# Nanobody mutations against an IS200-like transposase domain

The starting design is a nanobody (VHH) modelled against a Transposase IS200-like domain-containing protein. All structures and outcomes here come from computation, not experiment.

Target sequence: MNSQTSKVYLFIHVITCVKNKEPLLTKPVRTVLFAHIKKHATENGINVLSVNGTDDHMHIVVQMMPTQNLAQIMKSIRTDSSAWINDGNFIKSHFEWEEGFAALSVSPSGIKQVLDYLEKQEEHHKTKTLESELEVFQKIQI

Starting design: EVQLVESGGGLVQAGGSLRLSCVASGIGAGSNLMAWYRQPPGNERDWVATIRGSDTYYADSVKGRFTVSRDNAKNTLYLQMNSLEPEDTATYYCWDGKNDIWGQGTLVTVSS

Co-folded model of the target and the binder:
Amino acid sequence: MNSQTSKVYLFIHVITCVKNKEPLLTKPVRTVLFAHIKKHATENGINVLSVNGTDDHMHIVVQMMPTQNLAQIMKSIRTDSSAWINDGNFIKSHFEWEEGFAALSVSPSGIKQVLDYLEKQEEHHKTKTLESELEVFQKIQI
Amino acid sequence: EVQLVESGGGLVQAGGSLRLSCVASGIGAGSNLMAWYRQPPGNERDWVATIRGSDTYYADSVKGRFTVSRDNAKNTLYLQMNSLEPEDTATYYCWDGKNDIWGQGTLVTVSS
């Protein structure tokens, strides 16, 4: 399959949580971490459209090529980001991502709404908990 | 034990400028990741600005008006605040990420 001549619009919205929901991603920490994740992704051919989050979790939206594997993308991002935080001694605690992640496909017509949602993640968490956000993902029945 | 001491706060007219300093001392001073927060009267602490190495990051409410910088030789973090507004009135704190410690704060009052 020649992915360069195909018109493929695969958008995935992923949520990944800090291990044990520890609130280690304070504003200063997540600001530098998300900048690093975008840079790492670009350097590795991963098209990250948006990344944001709160103290205990991260939302990331990727546009995938048909030759890419979501599990490998997320392993690359999560392994690199946790190592980067720990090696940099940015925080007192040891940082780990919780095992596993939640992911939903996003339609091309819905992508703008999802990107707007990520942009306002801190505002959303003034009125919503992580569990209420995950409830949308957990209620999807096929 | 690392200690953080802020200074440079005071009373200033709207439209004015102030420069805050945060001196870090003790064994382990000079964290790579440091930040400024502020606590308006009767409110929670809000993030203002972050510095990591040479990279700087700002809250939307202060972007373009505030500049964070540091002098590693003096273990001093600075916050240059320009075009101050009454809404900037708060106690300003510096935070050290590696040690997870705060300074005592310095009060900034912006009069209309």

Numbering is sequential along each chain and follows no antibody scheme. Binder A35, Y37, W47, T50 and W95 surround target P28, while binder Y57 lies further along that helical stretch, against target T31, V32 and A35. Binder L33 and R52 both span target V32 and the loop residue F90, with R52 also reaching target W84. CDR3 meets the target loop at N89 and K92.

## Trial 1: T50R and Y57Q

With T50R and Y57Q in CDR2, the variant ranks far lower than the start. The original residues touch target P28, T31, V32 and A35, but the variant cannot be placed reliably. Long polar side chains may suit this largely nonpolar surface poorly, though neither mutation is isolated.

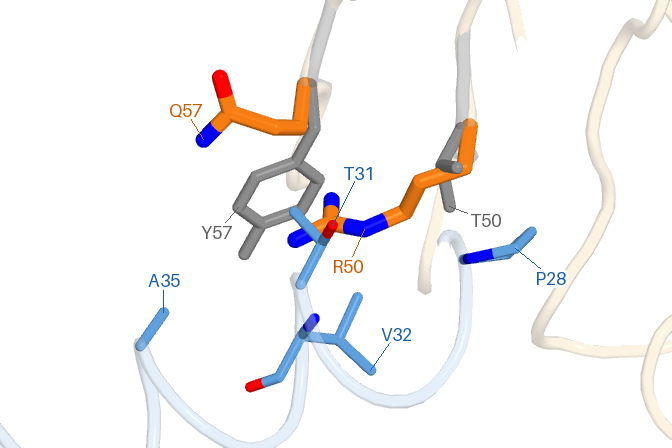
T50R and Y57Q laid onto the earlier pose, with old side chains in gray, new ones in orange and target P28, T31, V32 and A35 in blue. Only one of the repeated predictions is pictured each time, with dashes for its possible hydrogen bonds; the text counts only contacts that most of the models share.

## Trial 2: T50I

T50I ranks about level with the start and is not kept. Threonine contacts target P28, whereas the more hydrophobic isoleucine meets target V32 in a shifted pose. Binder Y37 moves from target P28 to T31, and binder R52 gains a salt bridge to target D87. The gains and losses appear to cancel.

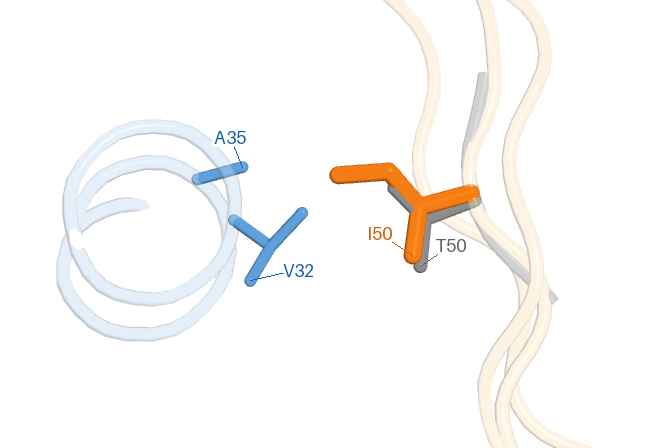
T50I near target V32 and A35, with the old binder laid onto the new pose.

## Trial 3: N32G

N32G, in CDR1, outperforms the start in silico and becomes the best design so far. Asparagine rests against target F90, while glycine makes no lasting contact. That loss does not explain the gain, although glycine's flexibility may help the loop settle.

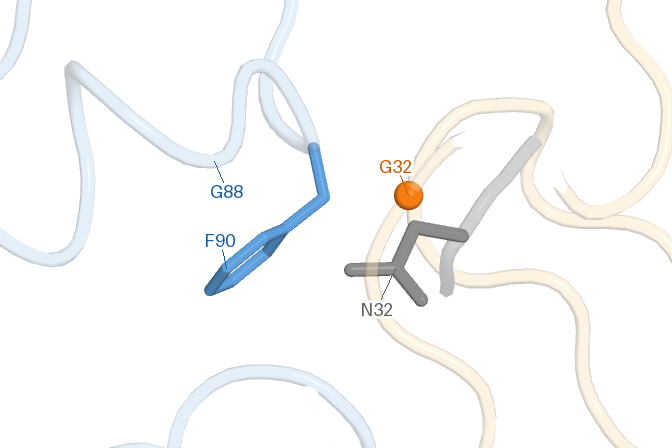
N32G beside target G88 and F90.

## Trial 4: Y57G and K98Y

Y57G with K98Y leaves the ranking essentially unchanged, so the N32G design stays. In that design, Y57 lies against target A35, H36, K39 and W84, hydrogen bonding to H36 and W84; glycine only grazes target T31 and V32. In CDR3, tyrosine replaces a loosely engaged lysine and settles against target N89, I91 and K92. A gain there may offset a loss at the helix.

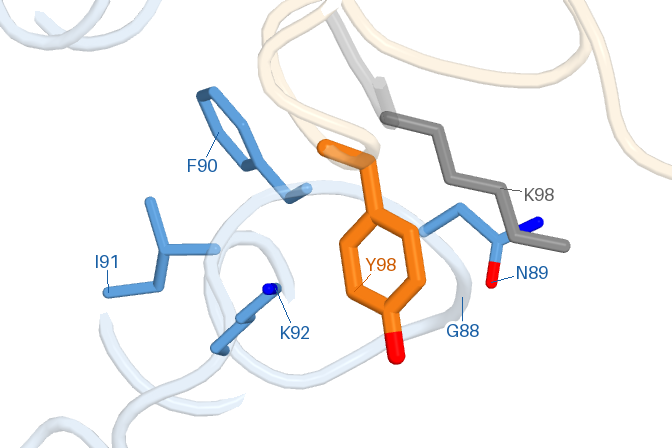
K98Y beside target G88, N89, F90, I91 and K92.

## Trial 5: G97D

The CDR3 mutation G97D ranks far below the best design so far. Glycine sits just within reach of target F90, and with aspartate no dependable pose emerges. There may be little room for a side chain, especially a charged one beside an aromatic ring.

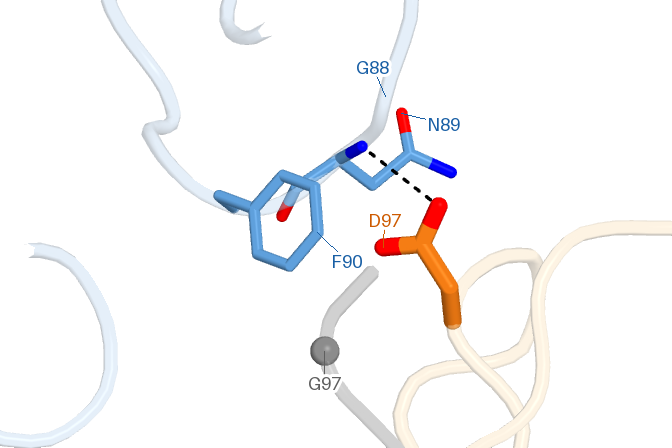
G97D near target G88, N89 and F90.

## Trial 6: L33F and R52Q

Together, L33F and R52Q greatly underperform the best design so far in silico. Leucine in CDR1 sits among target V32, W84 and F90, whereas phenylalanine meets N89 and F90. In CDR2, glutamine contacts target G88 and F90, giving up arginine's contacts with D87 and W84, including a hydrogen bond to the W84 backbone. Withdrawal from hydrophobic V32 and W84 is a plausible cause.

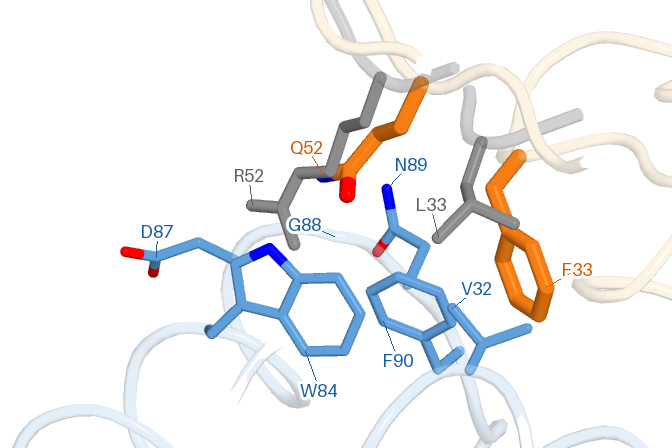
L33F and R52Q among target V32, W84, D87, G88, N89 and F90.

## Trial 7: L33S and T56Y

The variant carrying L33S and T56Y ranks far lower than the best design so far. In a shifted pose, serine keeps target F90 and hydrogen bonds to the G88 backbone, but loses V32 and W84. In CDR2, T56's backbone hydrogen bond to target K39 disappears, and tyrosine finds no stable partner. The new polar contacts seem a poor exchange for these losses.

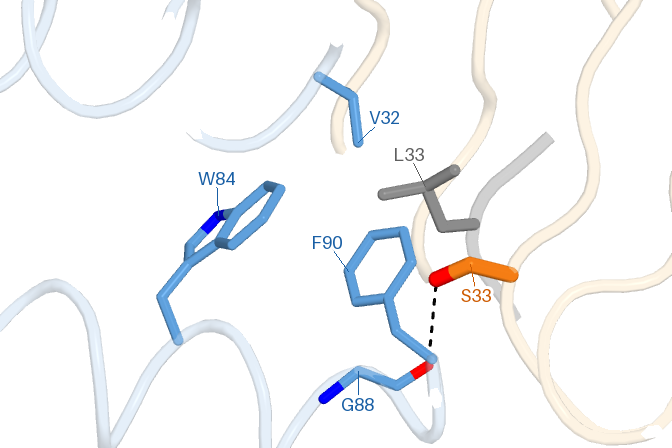
L33S with target V32, W84, G88 and F90.

## Trial 8: R52L and G53R

Adding R52L and G53R makes the design rank far higher, and both are carried forward with N32G. At position 52, arginine's contacts with target W84 and D87 give way to leucine nestled among V32, W84 and F90. R53 brushes target F90, where glycine had no regular partner, and binder L33 takes over target V29 from binder W95. Filling the hydrophobic patch is the likeliest explanation, but the two mutations are not tested separately.

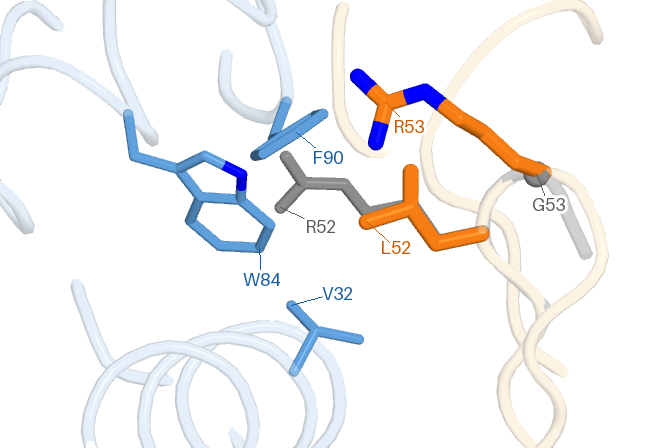
R52L and G53R at target V32, W84 and F90, with the old binder laid onto the new pose.

## Trial 9: L52F and D100A

L52F plus D100A ranks lower than the best design so far. Phenylalanine keeps leucine's partners and adds target G88, while alanine in CDR3 retains little of aspartate's contact with target K92. Binder L33 gains a backbone hydrogen bond to target N89, but those from binder G97 to target K92 and binder K98 to target F90 vanish. Ring bulk or the loss of a negative charge near lysine could be responsible.

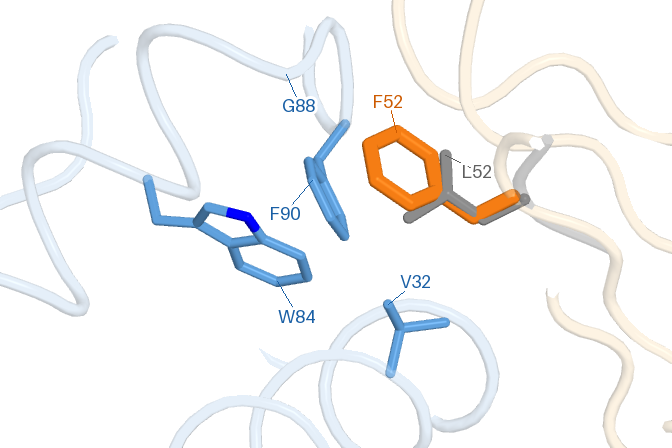
L52F against target V32, W84, G88 and F90.

## Trial 10: L52R and D100M

In silico, L52R with D100M underperforms the best design so far by a wide margin. The pose shifts, and arginine keeps target W84 and forms a salt bridge with D87, but leaves V32 and F90. Methionine loses aspartate's contact with target K92. The salt bridge apparently cannot repay the combined cost.

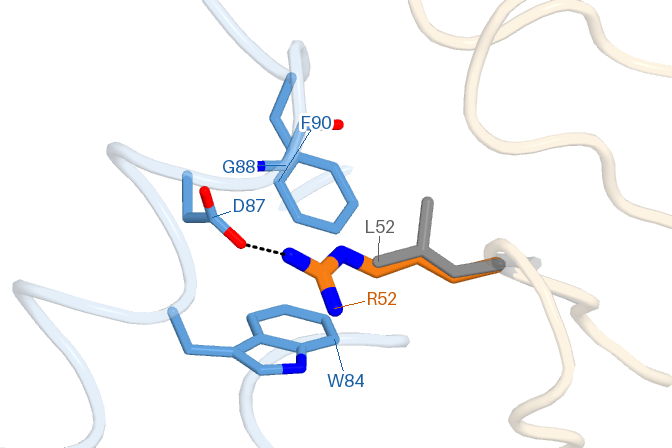
L52R near target W84, D87, G88 and F90, with the old binder laid onto the new pose.

## Trial 11: G32D and N99Y

G32D and N99Y together rank higher, and both join the best design so far. Aspartate restores a contact with target F90 that glycine lacks. In CDR3, tyrosine only skims target K92, as asparagine does, and binder K98 loses its contact with target N89. These small changes do not clearly explain the improvement.

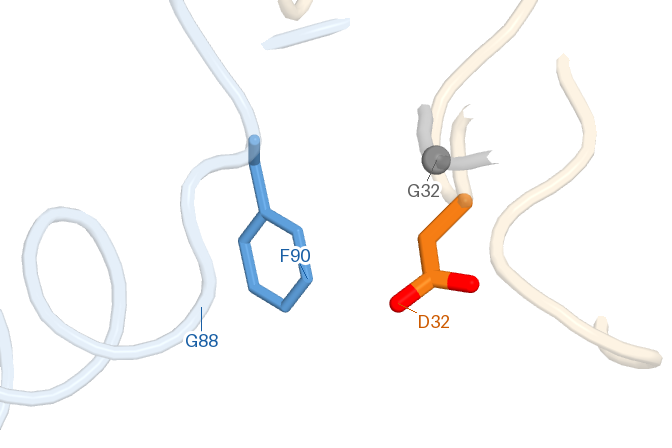
G32D beside target G88 and F90.

## Trial 12: L52I and Y99G

With L52I and Y99G, the variant ranks below the best design so far. Isoleucine meets the same target V32, W84 and F90 as leucine, and position 99 stays at the fringe of target K92. However, binder K98 loses its backbone hydrogen bond to K92. Glycine may loosen CDR3, or isoleucine's branching may fit less well.

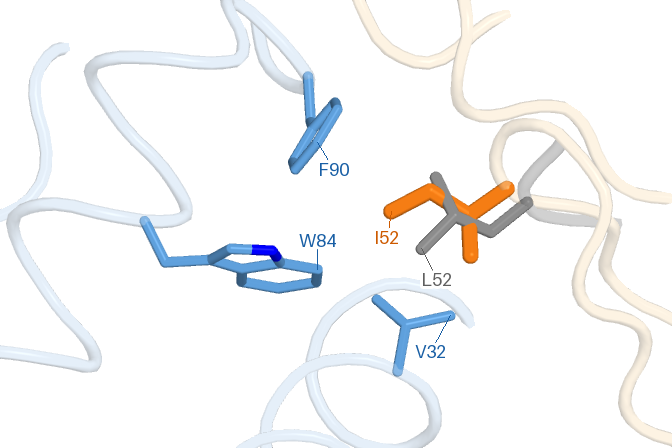
L52I against target V32, W84 and F90.

## Trial 13: Y57K and K98D

The pair Y57K and K98D ranks far lower than the best design so far. Beforehand, Y57 covers target T31, V32 and A35, and the K98 backbone pairs with that of target F90 and K92. The variant yields no trustworthy pose, so contacts cannot show which new charge is poorly tolerated.

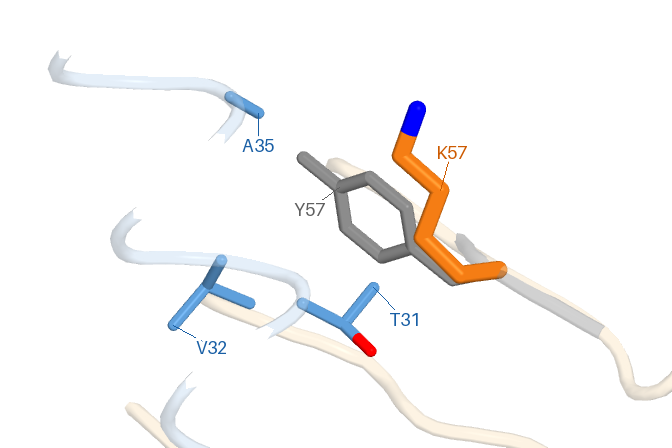
Y57K laid onto the earlier pose, beside target T31, V32 and A35.

## Trial 14: L33P

L33P alone sharply underperforms the best design so far in silico. Leucine bridges target V29, V32 and F90, while proline reaches only N89 and F90. The binder shifts, and its D32, A35 and W47 leave target F90, P28 and K27, respectively. Like phenylalanine and serine, proline loses target V32, suggesting that leucine's reach to the helix matters.

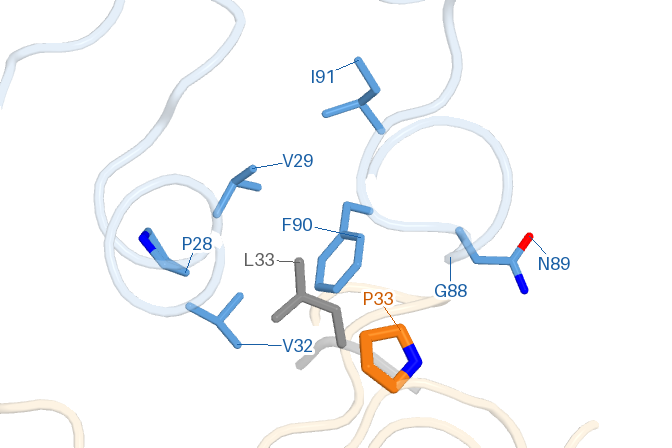
L33P among target P28, V29, V32, G88, N89, F90 and I91.

## Trial 15: Y99G and D100N

Combining Y99G and D100N gives a variant that ranks lower than the best design so far. Position 99 remains in marginal contact with target K92, but neutral asparagine loses aspartate's hold on that lysine. Binder G97 also loses its backbone hydrogen bond to K92. Added flexibility, lost charge or both may unsettle CDR3.

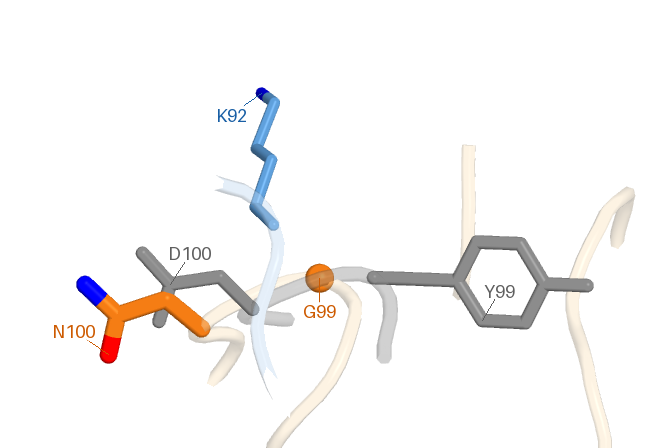
Y99G and D100N beside target K92.

## N32D, R52L, G53R and N99Y

The overall best design comes from trial 11 and differs from the start by N32D, R52L, G53R and N99Y. It ranks far higher than the start, and its interface is predicted with confidence.

Final design: EVQLVESGGGLVQAGGSLRLSCVASGIGAGSDLMAWYRQPPGNERDWVATILRSDTYYADSVKGRFTVSRDNAKNTLYLQMNSLEPEDTATYYCWDGKYDIWGQGTLVTVSS

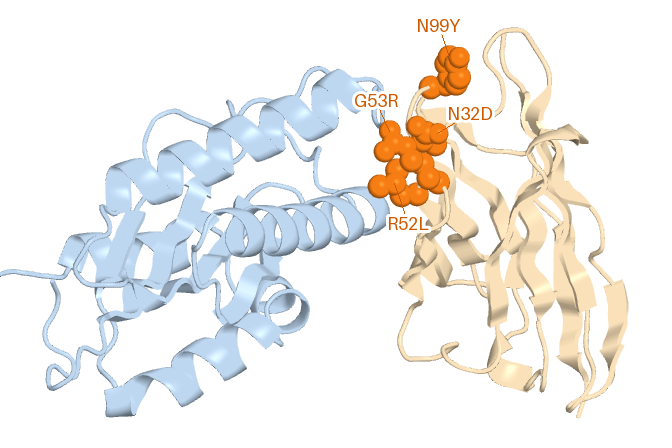
The final complex, with the target in pale blue, the binder in pale orange and side chains that differ from the start as orange spheres.

## What the predictions favor

The predictions favor leucines at binder positions 33 and 52, together covering the target's hydrophobic V29, V32, W84 and F90. Binder A35, Y37, W47, T50 and W95 enclose target P28 with small and aromatic side chains; of these only T50 is varied, and it tolerates isoleucine. Binder Y57 lies along the target helix, though glycine is tolerated there alongside K98Y.

In CDR3, the favored design pairs the backbone of binder G97 and K98 with the target loop at F90 and K92, and keeps acidic D100 beside that lysine. Binder D32, R53 and Y99 belong to improving pairs, but their individual contributions remain uncertain.

The predictions most clearly disfavor proline at binder position 33 and aspartate at 97. Paired mutations also argue, less directly, against replacing either leucine, placing long polar side chains at 50 or 57, introducing aspartate at 98 or glycine at 99, and removing D100.